Scientist: This site on an ankyrin repeat domain-containing protein from a Poribacteria bacterium mixes exposed aromatic rings with acidic side chains and loops rich in glycine and histidine. How does a small helical binder cover the greasy parts while satisfying the polar ones?

The target sequence is: MLQPVLDKNRSSQGKQAVTEALFSVFNNANVTKVAEFLNAYPRLNEDKDQMGRTPIQALTEAPVWVWQENDRPRQEIYHLLVQSGADPTVVSAIVSGDVDGIRGFLDRDAPFIHMPLETHGGKHLPLSLAAMFNRPAVMEQLIMAGADVHADHEAALIEAAWSNSVKAAEMLFQHGAQINPSSRESHPLHHACYDISPKTAIFLLNNNADPNAHLGVSVG

The starting minibinder, 67 residues long, is: SEEEKLEYLKELHEMLKEAVENNDDEEYVKELGEEIMKTVKQLKQTFEVKMIMTQSRGLLMEYRRQQ

Here is the predicted structure of the unmutated complex.
Amino acid sequence: MLQPVLDKNRSSQGKQAVTEALFSVFNNANVTKVAEFLNAYPRLNEDKDQMGRTPIQALTEAPVWVWQENDRPRQEIYHLLVQSGADPTVVSAIVSGDVDGIRGFLDRDAPFIHMPLETHGGKHLPLSLAAMFNRPAVMEQLIMAGADVHADHEAALIEAAWSNSVKAAEMLFQHGAQINPSSRESHPLHHACYDISPKTAIFLLNNNADPNAHLGVSVG
Amino acid sequence: SEEEKLEYLKELHEMLKEAVENNDDEEYVKELGEEIMKTVKQLKQTFEVKMIMTQSRGLLMEYRRQQ
């Protein structure tokens, strides 16, 4: 299967087919297949898909619930791409948990921590995005650099609650995030129940979240 | 039918997108969000339905930022 695609790589049509085959294996988070592609075609990171995305963009622009199915393998694929010459963006480094990459971005352009980043699910501040993807090490770097734990009406805790990102929620609470804001729309328990996020719902209830704040159904 | 509910969900999403872009009334935006969630819960959880829900949620968060 892989070998016929690689044999066609001699033309521009063959390069497109190899790129499309790579993107299809991202959905399965097949680290071995990605390594085989990169070994056989080292310049693959320079190609773009039909949507204009490089391999690292296509990998990291997936929604959080796609990442959660294969989180660690997708992080390994990210690092394989970077090791092969891909240039991460702030978004790709955040969602992949690339602490060293984030430190590098902070050294060059720290003001990005205050700028909403375009993602698959809308615009998010960097801390909120890191919380959504449950990246506590990245979150710590952002907070140390001055990210506001309370920004956008507790958006970071809201995203952690919605995405069932319990380590992120715990870290935000430790830094003073508000568990019982007056607005239902900003209440993290409401969002934890919205997408049936039991780990964060339990965490919030164990820390005095108002059980009447949610609108959704909590199911095991 | 499932197809009719999916089309309704798509219409609600477009209405929400427009409401957020226009910074419409808060109660209207809340009603759209609640109706979207209700409709999502009545549909099979396909990739398309989950993506619409994710994008609608992002719009609701963007609306909150504008306030």

Colleague: Nothing here is measured in a lab; the structures and the effect of every replacement are computed predictions. The binder meets the site mainly through helix 3, with some help from helix 2. Each mutant is compared with the parent, meaning the best design so far.

Scientist: Take K30R. In the parent, K30 on helix 2 forms a salt bridge with target E185.

Colleague: Predicted binding is about the same, so the parent stays. Arginine keeps the bridge and lies against E185, but it also approaches the positive charge of target R184, and binder M61 loses touch with target I158. The gains and costs may cancel.

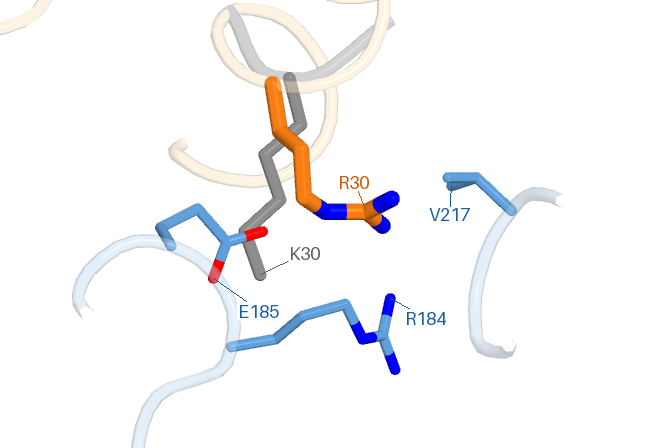
K30R beside target R184, E185 and V217, with the old side chain gray, the new one orange and target residues blue. In every panel, a dashed line is a polar contact in that particular model; the text goes by what most predictions agree on, which may be fewer bonds.

Scientist: What about E34R, K41R and R65L together? The first two sit on helix 2 without steady target contacts. R65, on helix 3, pairs with target D152 and hydrogen-bonds to the backbone of target K123.

Colleague: Predicted binding is much weaker, and the mutant has no reliable placement on the target. Leucine can make neither of those polar interactions, which is a plausible cause, though the other replacements could contribute.

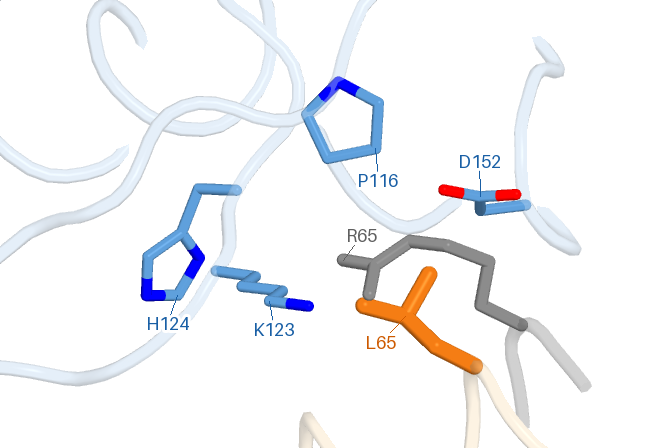
R65L with target P116, K123, H124 and D152.

Scientist: Next is K41R with M51L and Q55L. On helix 3, M51 rests against target P63, and Q55 grazes target H120.

Colleague: This gives far weaker predicted binding, with no trustworthy docked structure. Leucine is branched where methionine is slender, and it lacks glutamine's polar tip, but the contacts do not reveal which replacement matters.

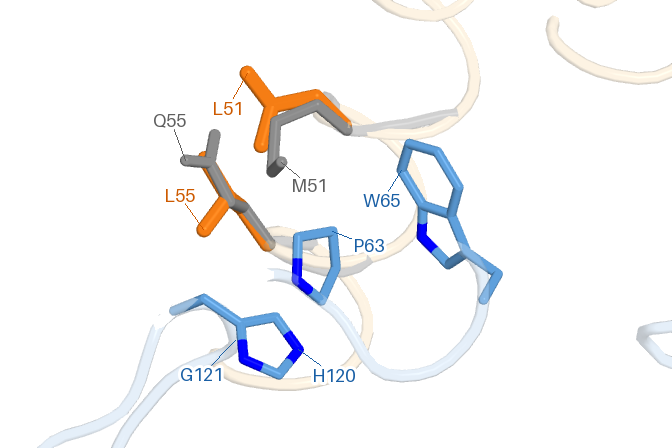
M51L and Q55L overlaid on the parent's pose, near target P63, W65, H120 and G121.

Scientist: And R57G, G58H and R64H, all on helix 3? R57 bridges to target E159, lies against W162 and hydrogen-bonds to H191. G58 skims target G121. R64 touches target E185 and makes hydrogen bonds with H153 and S186.

Colleague: Predicted binding weakens sharply, and the binder's position becomes uncertain. The mutant gives up two well-connected arginines and adds a ring where there was no side chain. Any of these could be costly.

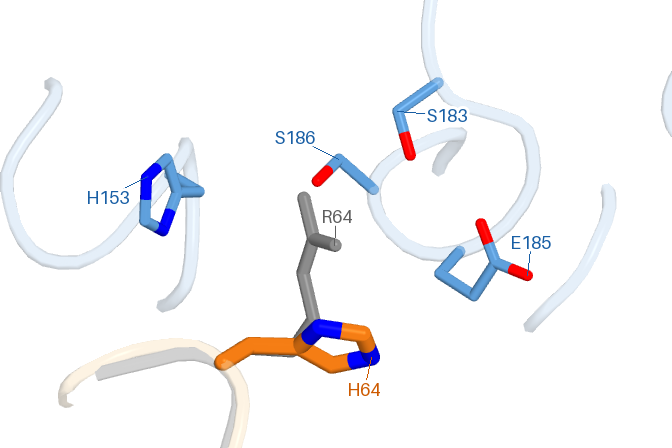
R64H overlaid on the parent's pose, with target H153, S183, E185 and S186.

Scientist: How does M37I fare? M37, on helix 2, leans on target Y194.

Colleague: There is little change in predicted binding, and the parent is kept. Isoleucine meets the same ring, suggesting that either nonpolar shape can serve there.

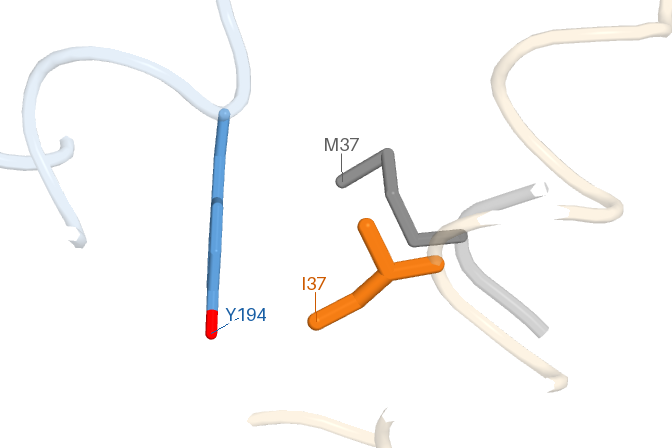
M37I next to target Y194.

Scientist: Suppose we combine M37W, M51V and R65N, changing the residues that meet target Y194, P63, and the pair K123 and D152, respectively.

Colleague: Much weaker binding is predicted, without a dependable arrangement of the two chains. Tryptophan adds bulk, valine shortens the reach and asparagine removes a charge. Both mutants that replace R65 fare badly, but neither tests it alone.

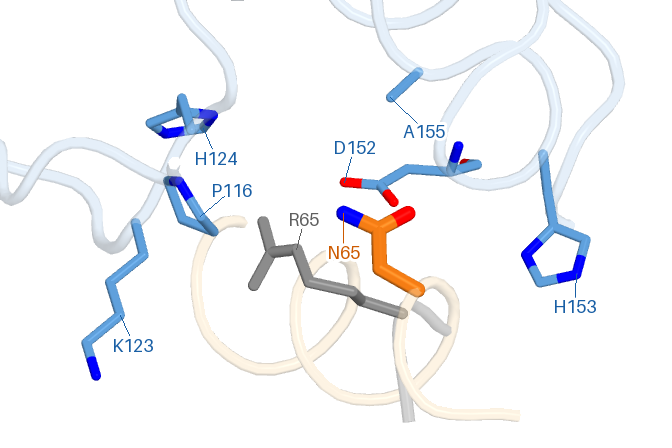
R65N overlaid on the parent's pose, near target K123, H124, D152 and H153.

Scientist: What does E34Y do? Binder E34 has no lasting partner on the target.

Colleague: It leaves predicted binding essentially unchanged and is not carried forward. The tyrosine reaches target V217, while binder M61 loses its contact with target I158. A new contact at the rim need not bring a net gain.

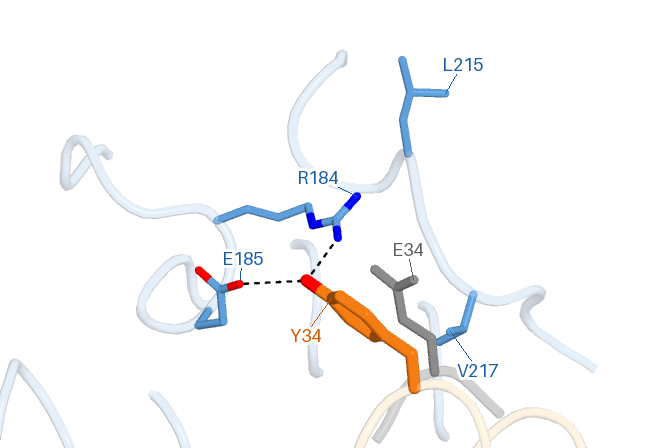
E34Y with target R184, E185, L215 and V217.

Scientist: Then G58T, where the binder's glycine just brushes target G121?

Colleague: Predicted binding is weaker. Threonine hydrogen-bonds to the G121 backbone, but the binder moves. Binder R57 loses its bridge to target E159, T54 trades its hydrogen bond to target W65 for simple packing, and M51 slides from target P63 to W65. Even with a new contact from binder M61 to target W162, making room for a side chain seems to cost more than it earns.

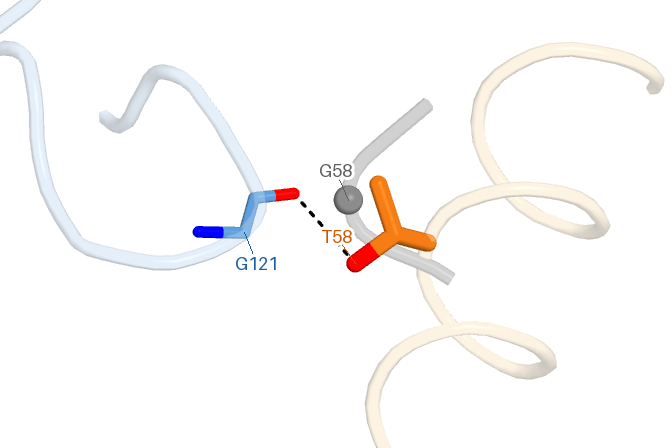
G58T beside target G121.

Scientist: Consider K30R with F47A and K50S. K30 pairs with target E185, while F47 and K50 on helix 3 both lie against target W65.

Colleague: Here predicted binding is far weaker, and no convincing complex emerges. K30R alone is neutral, so suspicion falls on the other two, whose short side chains would leave W65 less covered.

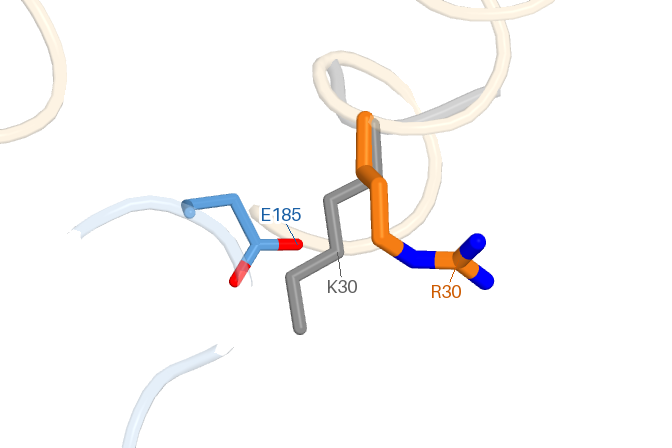
K30R overlaid on the parent's pose, with target E185.

Scientist: What happens with K50M, T54D and G58E? K50 touches target W65, T54 on helix 3 hydrogen-bonds to it, and G58 sits by target G121.

Colleague: The prediction is for much weaker binding, with the docking left unresolved. The mutant removes a positive charge and adds two carboxylates near a partly nonpolar surface and target E159. Burying charge, repulsion and crowding are all possible explanations.

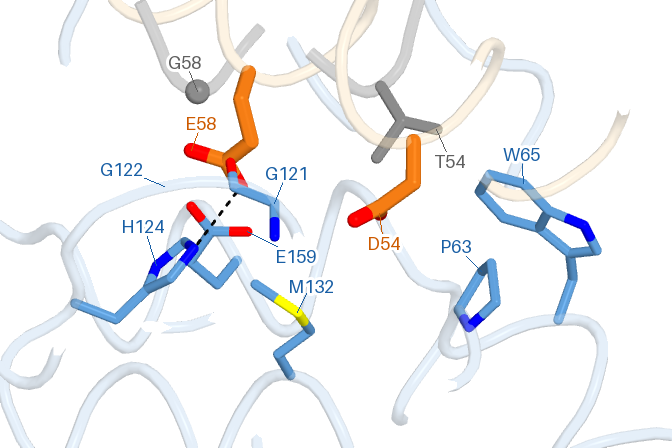
T54D and G58E among target P63, W65, G121, M132 and E159.

Scientist: And F47E by itself, at the phenyl ring that meets target W65?

Colleague: Predicted binding becomes far weaker, and the binder finds no credible position. This time one replacement is responsible. Glutamate is costly to strip of water and offers little nonpolar surface, so it probably makes a poor cover for the tryptophan.

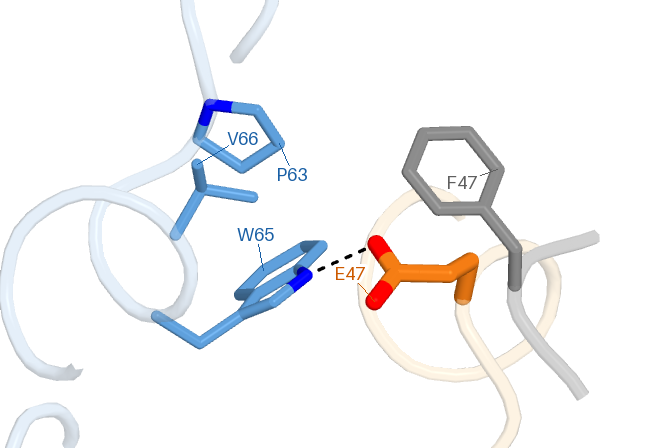
F47E with target P63, W65 and V66.

Scientist: Now M61R. This helix 3 methionine sits against target A155 and I158.

Colleague: Predicted binding is stronger, and this mutant becomes the parent. Arginine forms a salt bridge with target E159 and hydrogen-bonds to H124 and the backbones of G121 and K123. The binder resettles, bringing F47 against target P63 and R64 against target H153, although the hydrogen bonds from T54 to target W65 and from R57 to target H191 go. The methionine apparently left nearby polar partners unused.

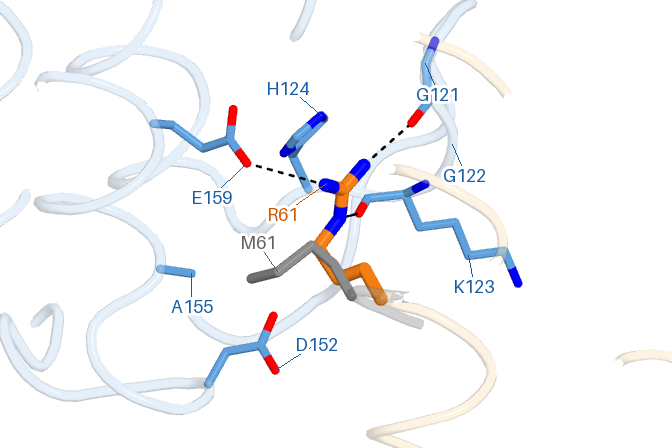
M61R with target G121, K123, H124, D152, A155 and E159.

Scientist: On that parent, what about E34Q? E34 still has no steady target contact.

Colleague: Much weaker binding is predicted. Glutamine has no steady partner either, so the contacts do not explain it. Losing the negative charge is not a sufficient account, since tyrosine is tolerated here in the starting design.

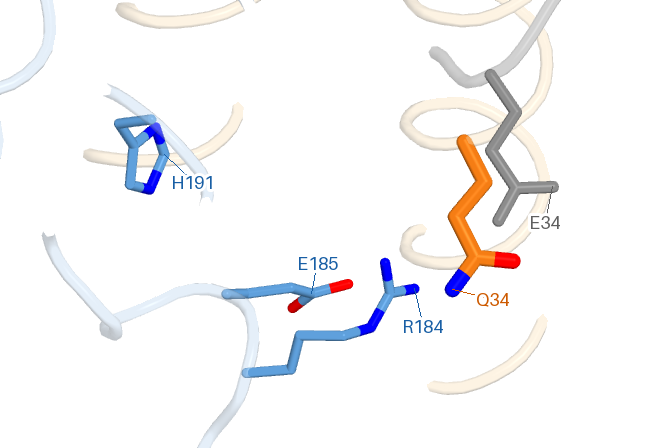
E34Q near target R184, E185 and H191.

Scientist: How about F47Y? In this parent, F47 lies against target P63, W65 and V66.

Colleague: Predicted binding holds about level, so the parent stands. Tyrosine touches the same residues. Set beside the glutamate result, this suggests that the ring matters and a hydroxyl on it is acceptable.

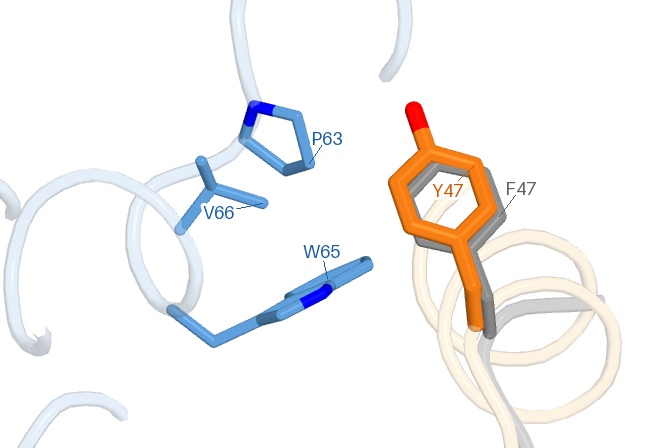
F47Y against target P63, W65 and V66.

Scientist: And R61F, replacing the arginine that engages target E159, H124 and the loop backbone?

Colleague: That mutant has weaker predicted binding. Phenylalanine nestles against target A155, I158 and C193, and the binder shifts, bringing T54 and Q55 against target G121. Like methionine, it finds nonpolar contacts, but these seem to be worth less than arginine's charge and hydrogen bonds.

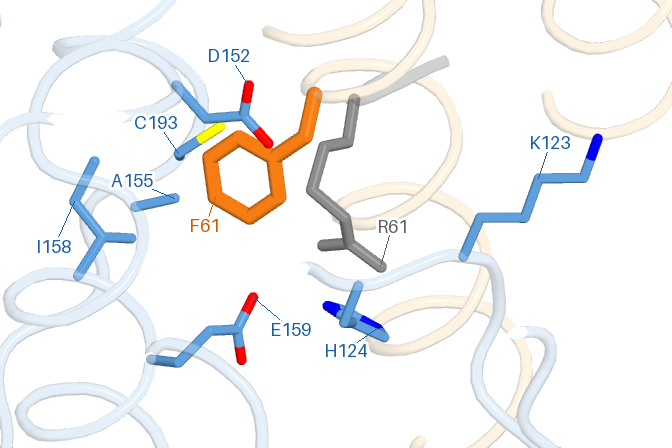
R61F with target H124, A155, I158, E159 and C193.

Scientist: What of F47Y, M53F and T54W together on helix 3? F47 covers target P63, W65 and V66. In this parent M53 has no steady contact, and T54 only grazes target W65 and G121.

Colleague: Stronger binding is predicted, and all three pass into the new parent. Y47 keeps the old contacts, and F53 lightly touches target W162 and D195. W54 spreads across target P63, W65, H120, G121, M132 and W162. As the binder adjusts, Q55 hydrogen-bonds to the backbone of target H120, and R61 exchanges its earlier hydrogen bonds for interactions with target D152. F47Y alone is neutral, and W54 filling an underused hollow is the likeliest reason, though its effect cannot be separated from that of F53.

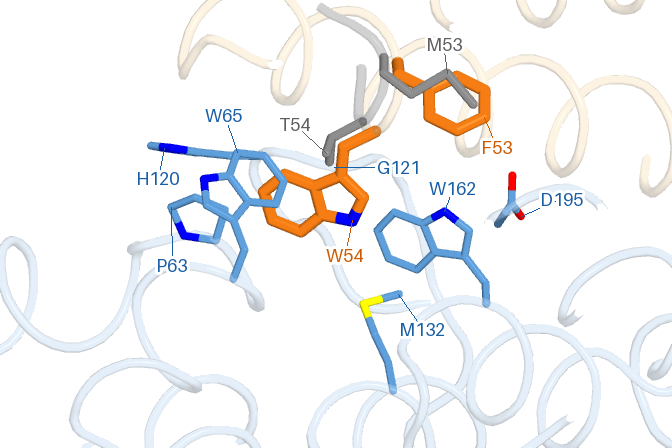
T54W and M53F with target P63, W65, H120, M132, W162 and D195.

Scientist: What does R61E do? R61 now bridges to target D152 and E159, hydrogen-bonds to the D152 backbone and touches A155.

Colleague: Predicted binding is weaker, so arginine stays. Glutamate hydrogen-bonds to target H124 but sits close to both acids. Binder R57 gains a contact with target Y194, while R64 loses one with H153. Repulsion in place of attraction is the likely cause, consistent with arginine also outdoing methionine and phenylalanine.

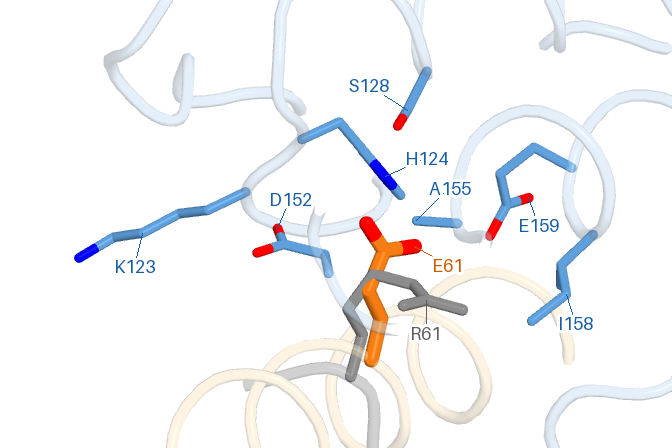
R61E with target H124, D152, A155 and E159.

Scientist: Which design comes out best overall?

Colleague: The one carrying F47Y, M53F, T54W and M61R. Its predicted binding is much stronger than that of the starting design, and its interface is modelled with confidence.

Its sequence is: SEEEKLEYLKELHEMLKEAVENNDDEEYVKELGEEIMKTVKQLKQTYEVKMIFWQSRGLLREYRRQQ

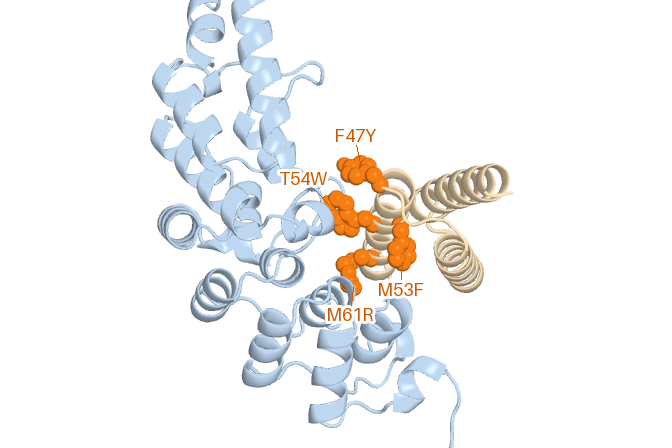
The whole final complex, with the target pale blue, the binder pale orange and the side chains that differ from the start as orange spheres.

Scientist: So what does this target want from a binder?

Colleague: The predictions favor a helix that is aromatic along one stretch and positively charged along the next. Binder position 47 suits phenylalanine or tyrosine over target P63, W65 and V66, supported by K50 and M51. Tryptophan at 54, tested only alongside other replacements, spans the space between target W65 and W162.

Further along, they favor arginine at 61, facing target D152 and E159. Binder R57 and R65 pair with those same acids, and R64 meets target H153 and S186, though these three are never replaced singly. On helix 2, lysine or arginine at 30 serves target E185, and methionine or isoleucine at 37 serves target Y194, which binder K41 also reaches in the final design.

The predictions argue against glutamate at 47 or 61, a purely nonpolar residue at 61, and enlarging G58 beside the target's loop. Glutamine at 34 is also disfavored, a reminder that a residue without steady contacts is not necessarily free to change.